Scientist: The target is a glutaredoxin domain-containing protein from Bacillaceae, with this sequence: MKPILYTIDGCVECFQVRRHLLTANIEFREKNLLKDRKSATEVFTLVGEVIAPVFVDGEKIVKGLDICHL

The starting binder is a nanobody: EVQLVESGGGLVKPGGSLRLSCAASGFTFSEREMAWFRQAPGKEREFVSAIFRDGDPDYADSVKGRFTISRDNAKNSLYLQMNSLRAEDTAVYYCAAARIRRESESGKTKNTYWGQGTLVTVSS

In silico complex, binder last:
Amino acid sequence: MKPILYTIDGCVECFQVRRHLLTANIEFREKNLLKDRKSATEVFTLVGEVIAPVFVDGEKIVKGLDICHL
Amino acid sequence: EVQLVESGGGLVKPGGSLRLSCAASGFTFSEREMAWFRQAPGKEREFVSAIFRDGDPDYADSVKGRFTISRDNAKNSLYLQMNSLRAEDTAVYYCAAARIRRESESGKTKNTYWGQGTLVTVSS
């Protein structure tokens, strides 16, 4: 199953991590929390908050700019 | 001070119904996404249902068709109608209030509020 990057519109951190993942040739699906209501619920369940960016690969969960270390 | 106070839990037989309430204060209720989570002994907290600011609901597959979430913004209250209860629904049920935010904002202001929980026991 492909990793998922959760994002919101107008988020500089989301733009930065997306660029990093693309440059590092890491495949992912993107879900926008503002446009996909189920994705907001998914993040809430996984991390206890509705935040972005969050990167999920199986059981691995990375939040915020830490994604740029992948 | 933000408070979320759950009520309506109790002991009910399988197939029965309960209605949970969550009374909110200390924040603008109408601007928050609201949710119910539950935690059974020895298990991780799991999502039950959410209702968005516009009233759009979402449900975990395990409760879909049996539970109904609702909100009353005039009363600052969140509700969960639980029908056709099963033993596996036994848990402490928590009310939660959240906002969608950037991760960089998470540590600077409180983003998510949780109630203290109300116990629901489904047993013969």
């Amino acid at each position: 199953m492909k990793p998922i990057l959760y994002t919101i519109d107008g988020c500089v951190e989301c733009f930065q991590v997306r660029r990093h993942l693309l440059t590092a040739n890491i495949e992912f699906r993107e879900k926008n929390l503002l446009k996909d209501r189920k994705s907001a619920t998914e993040v809430f369940t996984l991390v206890g908050e509705v935040i972005a960016p969050v990167f999920v690969d199986g059981e691995k969960i990375v939040k915020g700019l830490d994604i740029c270390h992948l | 001070e933000v408070q979320l106070v759950e009520s309506g839990g109790g002991l009910v037989k399988p197939g029965g119904s309960l209605r949970l309430s969550c009374a909110a204060s200390g924040f603008t209720f109408s601007e928050r996404e609201m949710a119910w989570f539950r935690q059974a002994p020895g298990k991780e907290r799991e999502f039950v249902s959410a209702i968005f600011r516009d009233g759009d609901p979402d449900y975990a597959d395990s409760v879909k068709g049996r539970f109904t979430i609702s909100r009353d913004n005039a009363k600052n209250s969140l509700y969960l109608q639980m029908n056709s209860l099963r033993a596996e629904d036994t848990a402490v049920y928590y009310c939660a209030a959240a906002r969608i935010r950037r991760e960089s904002e998470s540590g600077k202001t409180k983003n998510t509020y949780w109630g203290q929980g109300t116990l629901v026991t489904v047993s013969s």

How does it sit on the target?

Colleague: The structures and outcomes here are all computed, so statements about binding describe predicted interface quality with no experiment behind them. Numbering is sequential along each chain, not by an antibody scheme.

The binder's Ala35, Phe37, Ala96, Ala98, Thr112 and Trp114 gather around Phe44 on a target helix. Along that helix, framework Phe47 meets target Thr41 and Thr45, while CDR2 residues Phe52, Asp54 and Asp58 engage target Arg37, Lys38 and Thr41. CDR3 also runs beside a target loop, hydrogen bonding to the backbone of Val50 and Ala52.

Scientist: The first candidate combines R101V and R102P in CDR3. How does it fare?

Colleague: Predicted affinity increases, and this becomes the parent, the design that later replacements build on. Val101 keeps the arginine's backbone hydrogen bonds to target Val50 and Ala52. Pro102 rests against target Ile8, whereas Arg102 lay against Cys11. Valine and proline both restrict the backbone and may steady the loop, but neither can be credited alone.

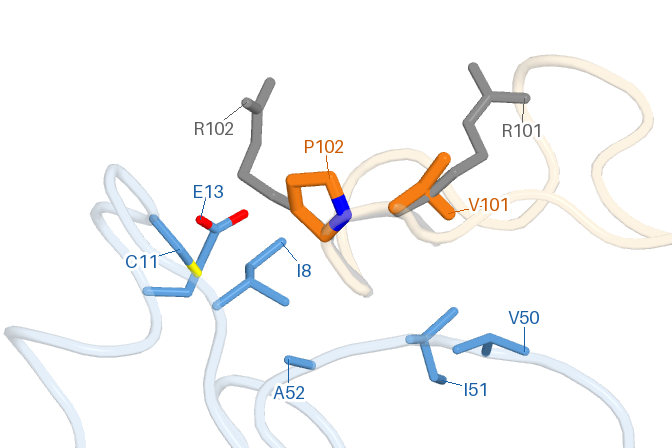
R101V and R102P near target Ile8, Cys11 and Val50 to Ala52, with old side chains gray, new ones orange and target residues blue. The close-ups each come from a single predicted structure, whose polar contacts are dashed; some don't hold up in repeat predictions, and the text doesn't count them.

Scientist: What about S106W, further along CDR3?

Colleague: Predicted affinity decreases sharply, so serine stays. Ser106 hydrogen bonds to target Glu49, but with tryptophan the binder cannot be placed reliably, leaving no new contacts to read. A large ring may simply not fit where a small hydroxyl does.

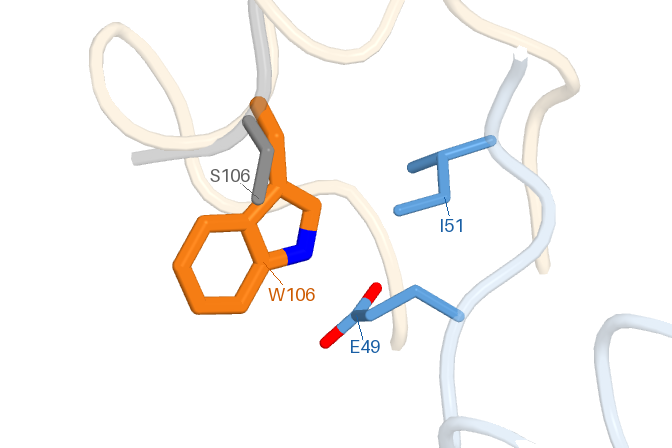
S106W beside target Glu49 and Ile51.

Scientist: And N111T, in the same loop?

Colleague: This one increases predicted affinity, and Thr111 joins the parent. Both the parent's asparagine and the new threonine only graze target Glu49, so the contacts don't explain the gain. Threonine's branched side chain might suit the local backbone shape.

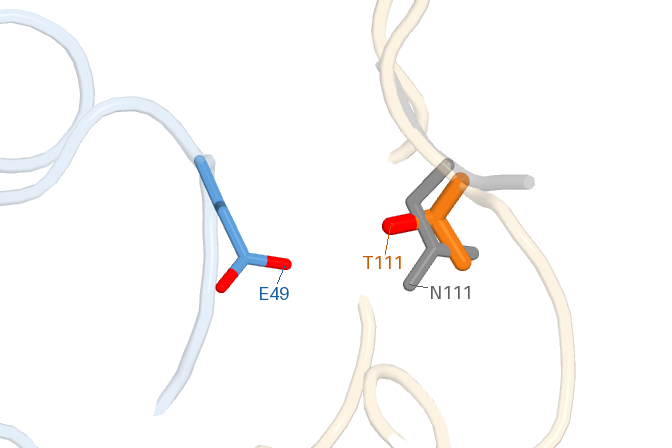
N111T beside target Glu49.

Scientist: What does R53E do in CDR2?

Colleague: It decreases predicted affinity and is dropped. Neither side chain has a lasting contact with the target. Elsewhere, binder Phe52 loses target Ala40, although binder Ala35 and Phe47 gain packing on the helix and Asp56 gains a salt bridge to target Arg37. The charge reversal may shift CDR2, but these mixed changes give no clear cause.

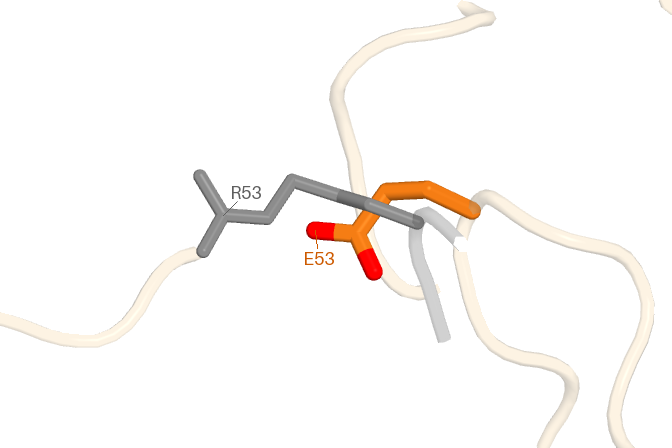
R53E, with no target residue near enough to draw.

Scientist: How about A96F, at the base of CDR3?

Colleague: Predicted affinity decreases, and the parent keeps alanine. Ala96 only brushes target Phe44, while phenylalanine packs against it. However, binder Ala98 loses its own contact with that ring, Phe52 leaves target Ala40, and Asp58 loses its hydrogen bond to target Thr41. Binder Asp56 does gain target Arg37, but the added bulk seems to disturb more than it supplies.

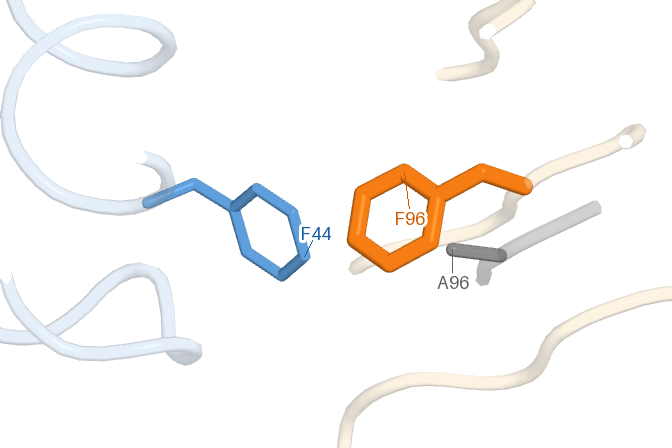
A96F beside target Phe44.

Scientist: Suppose F52Y in CDR2 comes with V101R in CDR3.

Colleague: Then predicted affinity decreases greatly, and neither is kept. In the parent, Phe52 lies against target Arg37 and Ala40, and Val101 pairs with the backbone of target Val50 and Ala52. The candidate has no trustworthy bound arrangement, and this pair alone can't tell us how the loss divides.

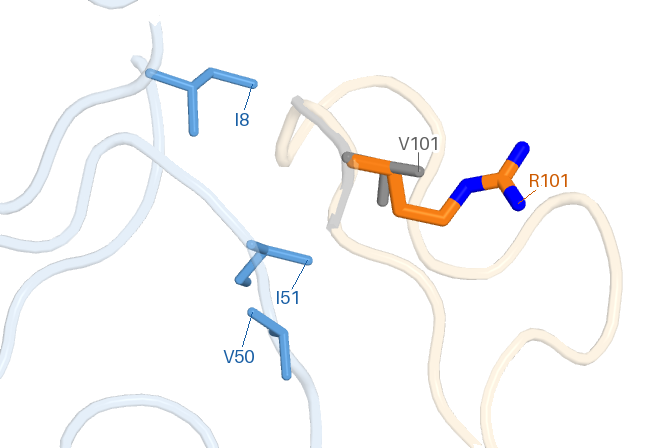
V101R near target Ile8, Val50 and Ile51.

Scientist: What happens with I100T in CDR3?

Colleague: There is a large decrease in predicted affinity, so isoleucine remains. Ile100 nestles among target Leu33, Leu34 and Val50, a hydrophobic patch formed by loops. Threonine is smaller and polar, so it would probably cover that patch poorly, though the modelled complex is too uncertain to show this.

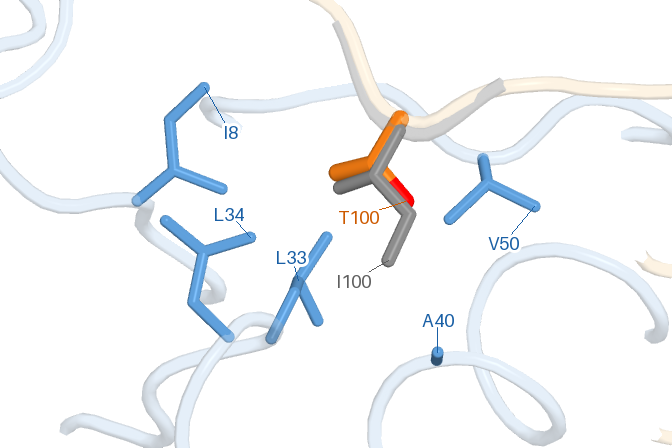
I100T with target Ile8, Leu33, Leu34, Ala40 and Val50.

Scientist: And I100Y together with S106K?

Colleague: Predicted affinity again decreases steeply, leaving the parent as it is. There, Ile100 covers the hydrophobic patch and Ser106 lightly touches target Glu49 and Ile51. No dependable placement emerges for the candidate. Both new side chains are larger, so crowding is plausible at either position.

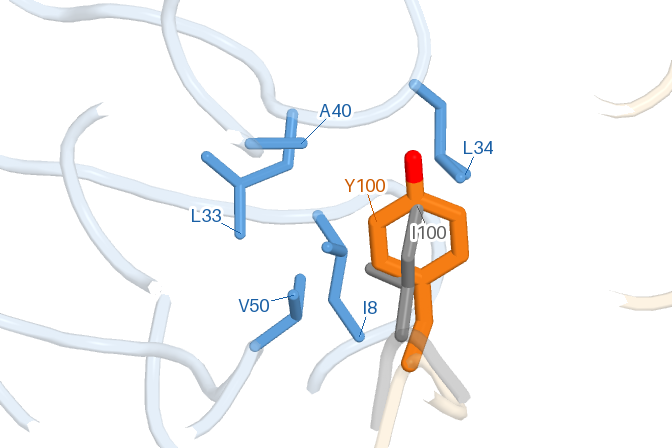
I100Y with target Ile8, Leu33, Leu34, Ala40 and Val50.

Scientist: What comes of E33V in CDR1?

Colleague: Predicted affinity increases greatly, and Val33 is carried forward. Neither glutamate nor valine holds a steady contact with the target. Other binder residues gain them: Ala35 packs against target Phe44, Asp56 forms a salt bridge with target Arg37, and Ser106 hydrogen bonds to target Glu49. Perhaps removing a charge near the hydrophobic part of the interface lets the binder settle better, which would be an indirect effect.

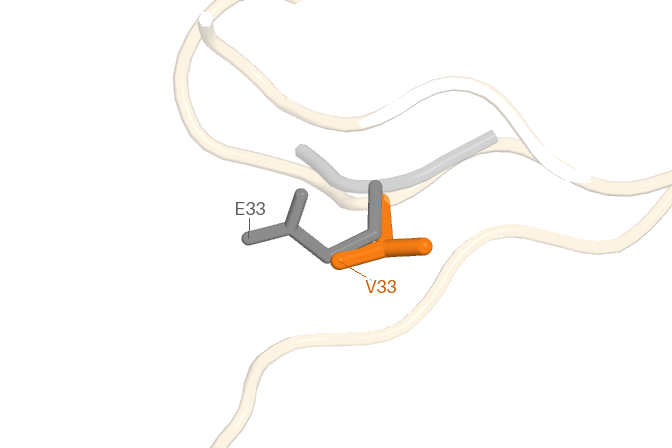
E33V, with no target residue close enough to show.

Scientist: How do P102E and E103Y do together in CDR3?

Colleague: They decrease predicted affinity by a wide margin, and both are discarded. Glu102 trades proline's contact with target Ile8 for Cys11, and brings a negative charge close to target Glu13. Tyr103 preserves the glutamate's packing against target Ile51, Lys63 and Gly64 and its backbone bond to Ala52. Binder Asp56 and Ser106 lose their links to target Arg37 and Glu49. Repulsion and a looser loop at 102 are plausible causes, though that replacement isn't isolated.

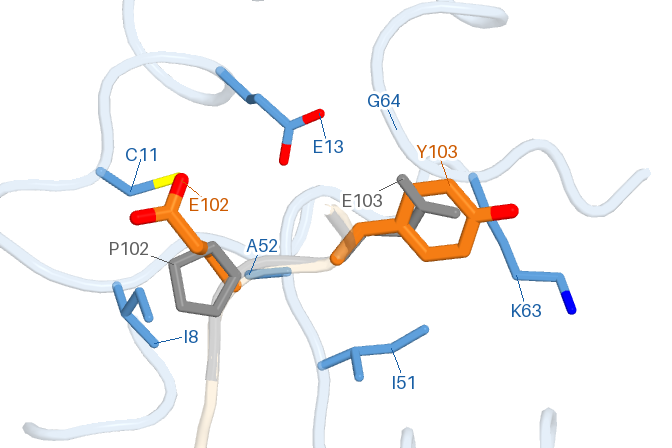
P102E and E103Y among target Ile8, Cys11, Glu13, Ile51 and Lys63.

Scientist: What if E103Y is paired with E31D in CDR1?

Colleague: Predicted affinity is essentially unchanged, so the parent stands. Binder position 31 makes no consistent target contact with either acid. Tyr103 again reproduces the glutamate's contacts, while the bond from binder Ser106 to target Glu49 goes. Tyrosine appears tolerated, which adds to the suspicion on P102E in the previous candidate.

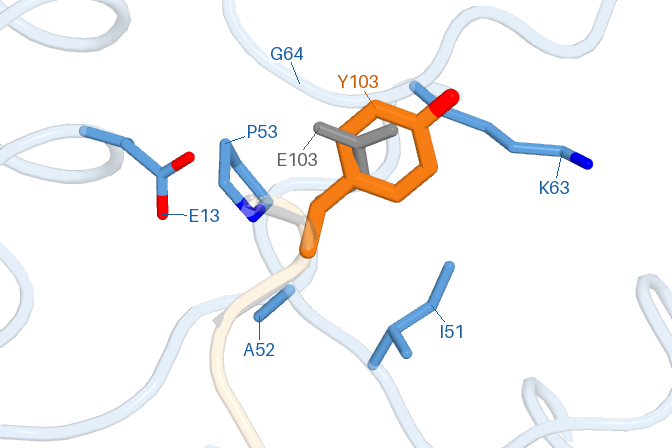
E103Y near target Glu13, Ile51, Ala52, Lys63 and Gly64.

Scientist: And E103Y with R53E?

Colleague: Predicted affinity holds about level, and neither is adopted. Tyr103 keeps the same contacts and adds a hydrogen bond from its backbone to target Glu13, while binder Ser106 again loses target Glu49. Position 53 still has no stable partner on the target. R53E was unfavorable alone in an earlier parent, so either its cost depends on context or tyrosine offsets it.

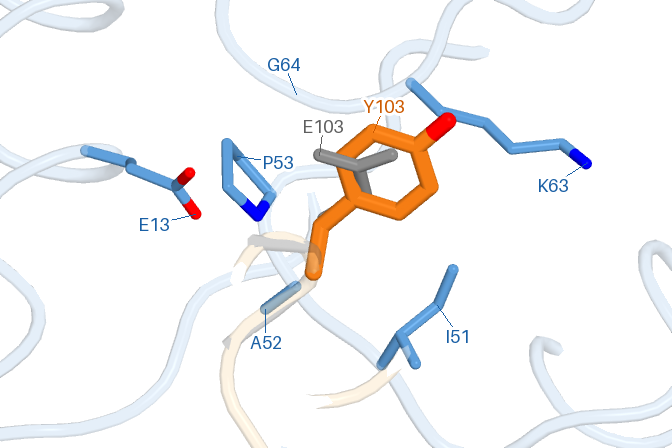
E103Y with target Glu13, Ile51 to Pro53, Lys63 and Gly64.

Scientist: What is the effect of D58N in CDR2?

Colleague: A decrease in predicted affinity, so aspartate stays. Asparagine retains the packing and hydrogen bond with target Thr41 but gives up the packing and salt bridge with target Lys38. Binder Lys64 is no longer near that like-charged lysine, yet any relief is evidently too small. Since aspartate and asparagine are so similar in shape, the negative charge probably matters here.

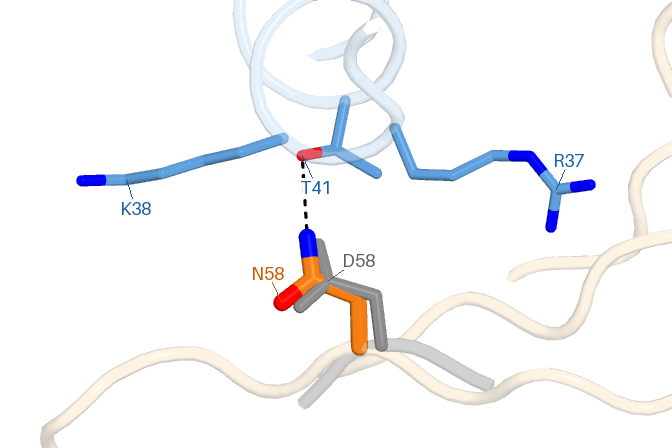
D58N near target Arg37, Lys38 and Thr41.

Scientist: How does F52Y fare by itself?

Colleague: Predicted affinity decreases sharply, and it is rejected. In this parent, Phe52 packs against target Arg37, Ala40 and Thr41. Tyrosine keeps the packing only with Arg37, while hydrogen bonding to that residue's backbone and to Thr41. Binder Ser106 also loses target Glu49. The hydroxyl may push the ring out of its snug position, so new hydrogen bonds need not mean a better interface.

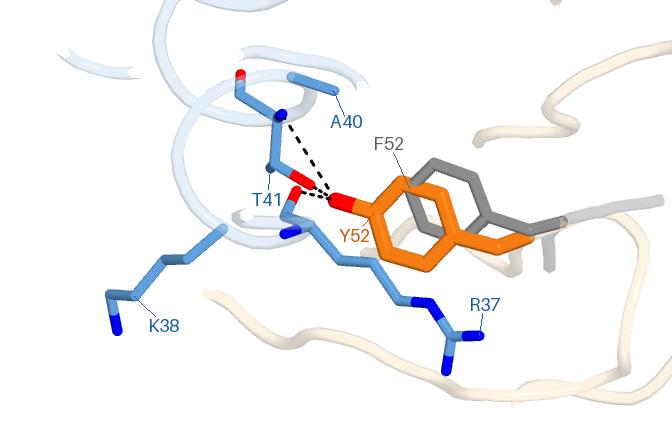
F52Y beside target Arg37, Lys38, Ala40 and Thr41.

Scientist: And F52M?

Colleague: That also brings a large decrease in predicted affinity, and phenylalanine stays. Of the ring's partners, methionine reaches only target Ala40. Binder Val33, Ala50 and Ala98 pick up packing, while Ser106 loses target Glu49 and Trp114 loses target Gly48. Being hydrophobic seems insufficient, since a flexible chain lacks the ring's broad, flat face.

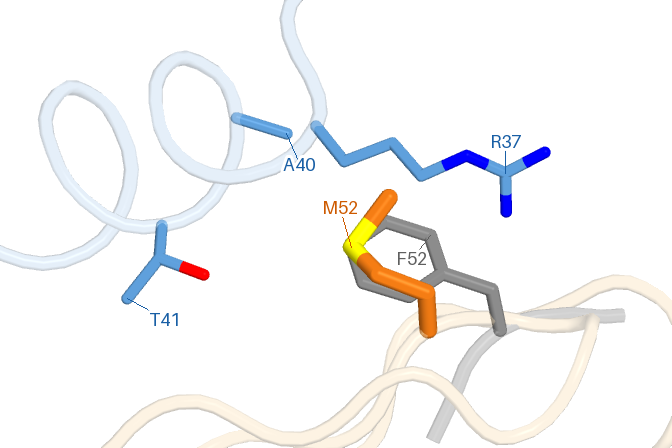
F52M beside target Arg37, Ala40 and Thr41.

Scientist: What about F52K?

Colleague: With lysine, predicted affinity decreases heavily, so the parent is retained. Lys52 hydrogen bonds to the backbone of target Arg37 but supplies none of the ring's packing. Binder Asp54 loses its salt bridge to that arginine, though Asp56 and Ala98 gain some packing. A positive side chain is probably a poor match for this already positive stretch of helix.

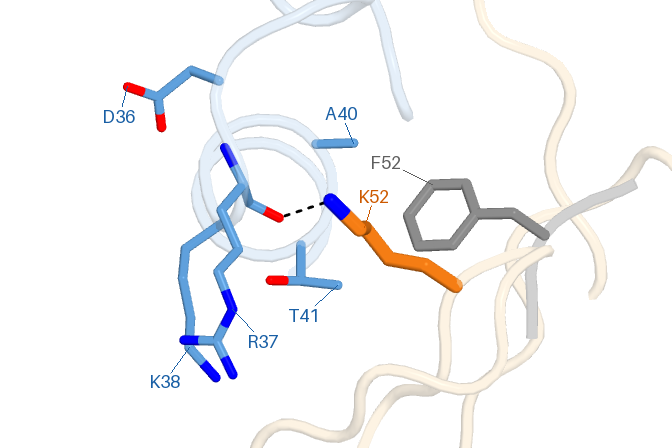
F52K near target Asp36, Arg37, Lys38, Ala40 and Thr41.

Scientist: How does F52H do alongside T111R?

Colleague: Predicted affinity decreases a great deal, and neither goes forward. His52 touches target Arg37 and bonds to its backbone, but lets go of Ala40 and Thr41. Arg111 turns threonine's glancing contact with target Glu49 into a salt bridge and packs against Ile51. Packing shifts elsewhere too, with some gains, but binder Pro102 loses target Ile8 and Trp114 loses target Phe44. The other replacements at 52 make histidine a suspect, while arginine's own effect remains unknown.

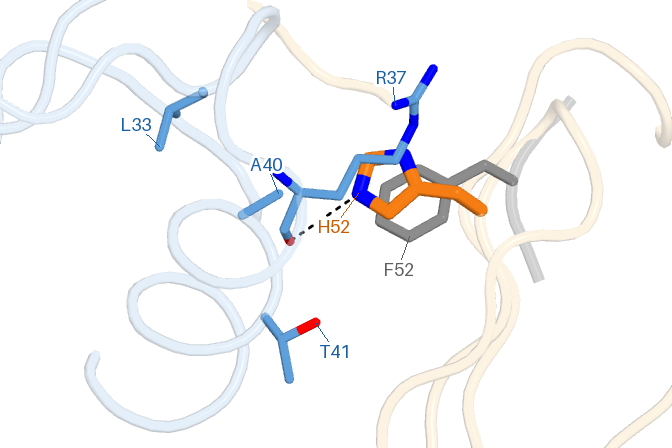
F52H near target Leu33, Arg37, Ala40 and Thr41.

Scientist: What does S106K do alone?

Colleague: It strongly decreases predicted affinity, so Ser106 remains. Lysine replaces serine's hydrogen bond to target Glu49 with packing and a salt bridge, but also comes close to the positive charge of target Lys63. Repulsion may outweigh the new pairing. Taken with the tryptophan result, this suggests the position favors a small side chain.

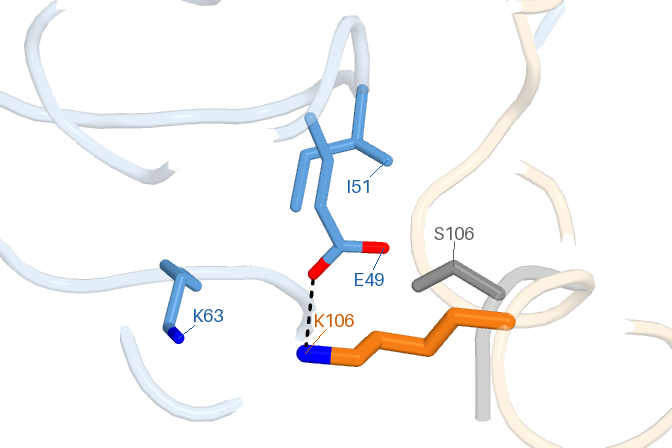
S106K among target Glu49, Ile51 and Lys63.

Scientist: And V101L in CDR3?

Colleague: Predicted affinity decreases steeply, and valine is kept. Leucine makes the same backbone bonds to target Val50 and Ala52, but binder Ala96 loses target Phe44 and Ser106 loses target Glu49. Those changes hardly explain so large an effect. Valine branches right next to the backbone, unlike leucine or arginine, and may better hold the extended shape that pairs with the target.

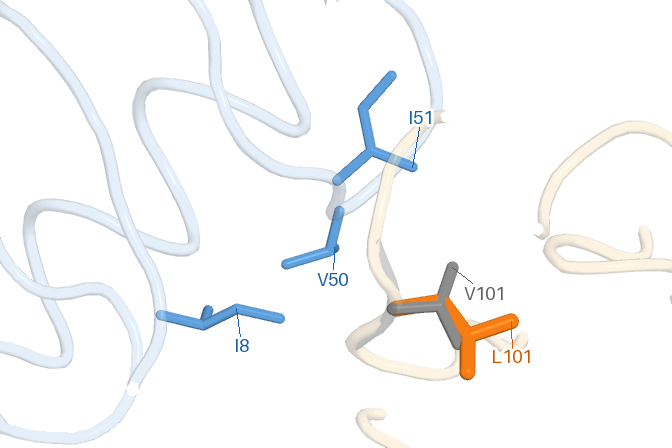
V101L near target Ile8, Val50 and Ile51.

Scientist: Which candidate ranks highest overall?

Colleague: The one carrying E33V, R101V, R102P and N111T. Its predicted affinity is far above that of the start, and its interface is modelled with confidence. Its sequence is: EVQLVESGGGLVKPGGSLRLSCAASGFTFSERVMAWFRQAPGKEREFVSAIFRDGDPDYADSVKGRFTISRDNAKNSLYLQMNSLRAEDTAVYYCAAARIVPESESGKTKTTYWGQGTLVTVSS

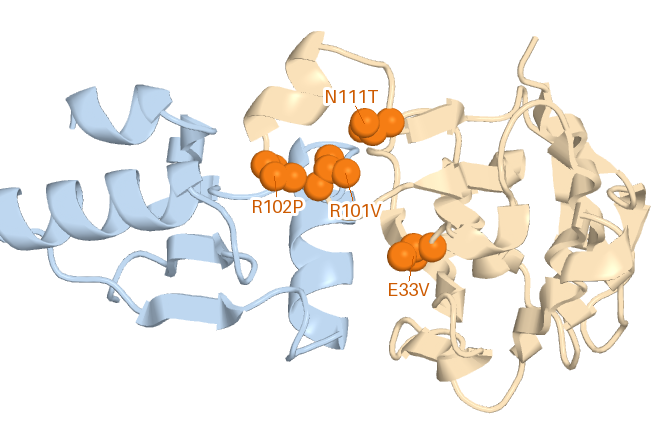
The whole final complex, with the target pale blue, the binder pale orange and side chains that differ from the start as orange spheres.

Scientist: So what does this target want from a binder?

Colleague: The predictions favor a binder that holds both the helix and the neighboring loop. Around target Phe44, they favor the binder's aromatic Phe37 and Trp114 with small residues such as Ala35, Ala96 and Ala98. Further along the helix, binder position 52 does best with phenylalanine, well ahead of tyrosine, methionine or lysine. Binder Asp54 and Asp56 answer the charge of target Arg37, and Asp58 that of Lys38.

In CDR3, they favor hydrophobic Ile100 against target Leu33, Leu34 and Val50, followed by Val101 and Pro102, with the backbones of 101 and 103 bonded to the target loop. Binder position 103 seems to accept glutamate or tyrosine, while 106 prefers a small serine. Threonine at binder 111 and valine at 33 help despite having little or no direct contact.

The things to avoid are bulk at binder positions 96 and 106, threonine at 100, leucine at 101, loss of the charge at 58, and probably like charges near target Glu13 or Lys63. In these predictions, an added hydrogen bond or salt bridge does not make up for disturbing the fit around it.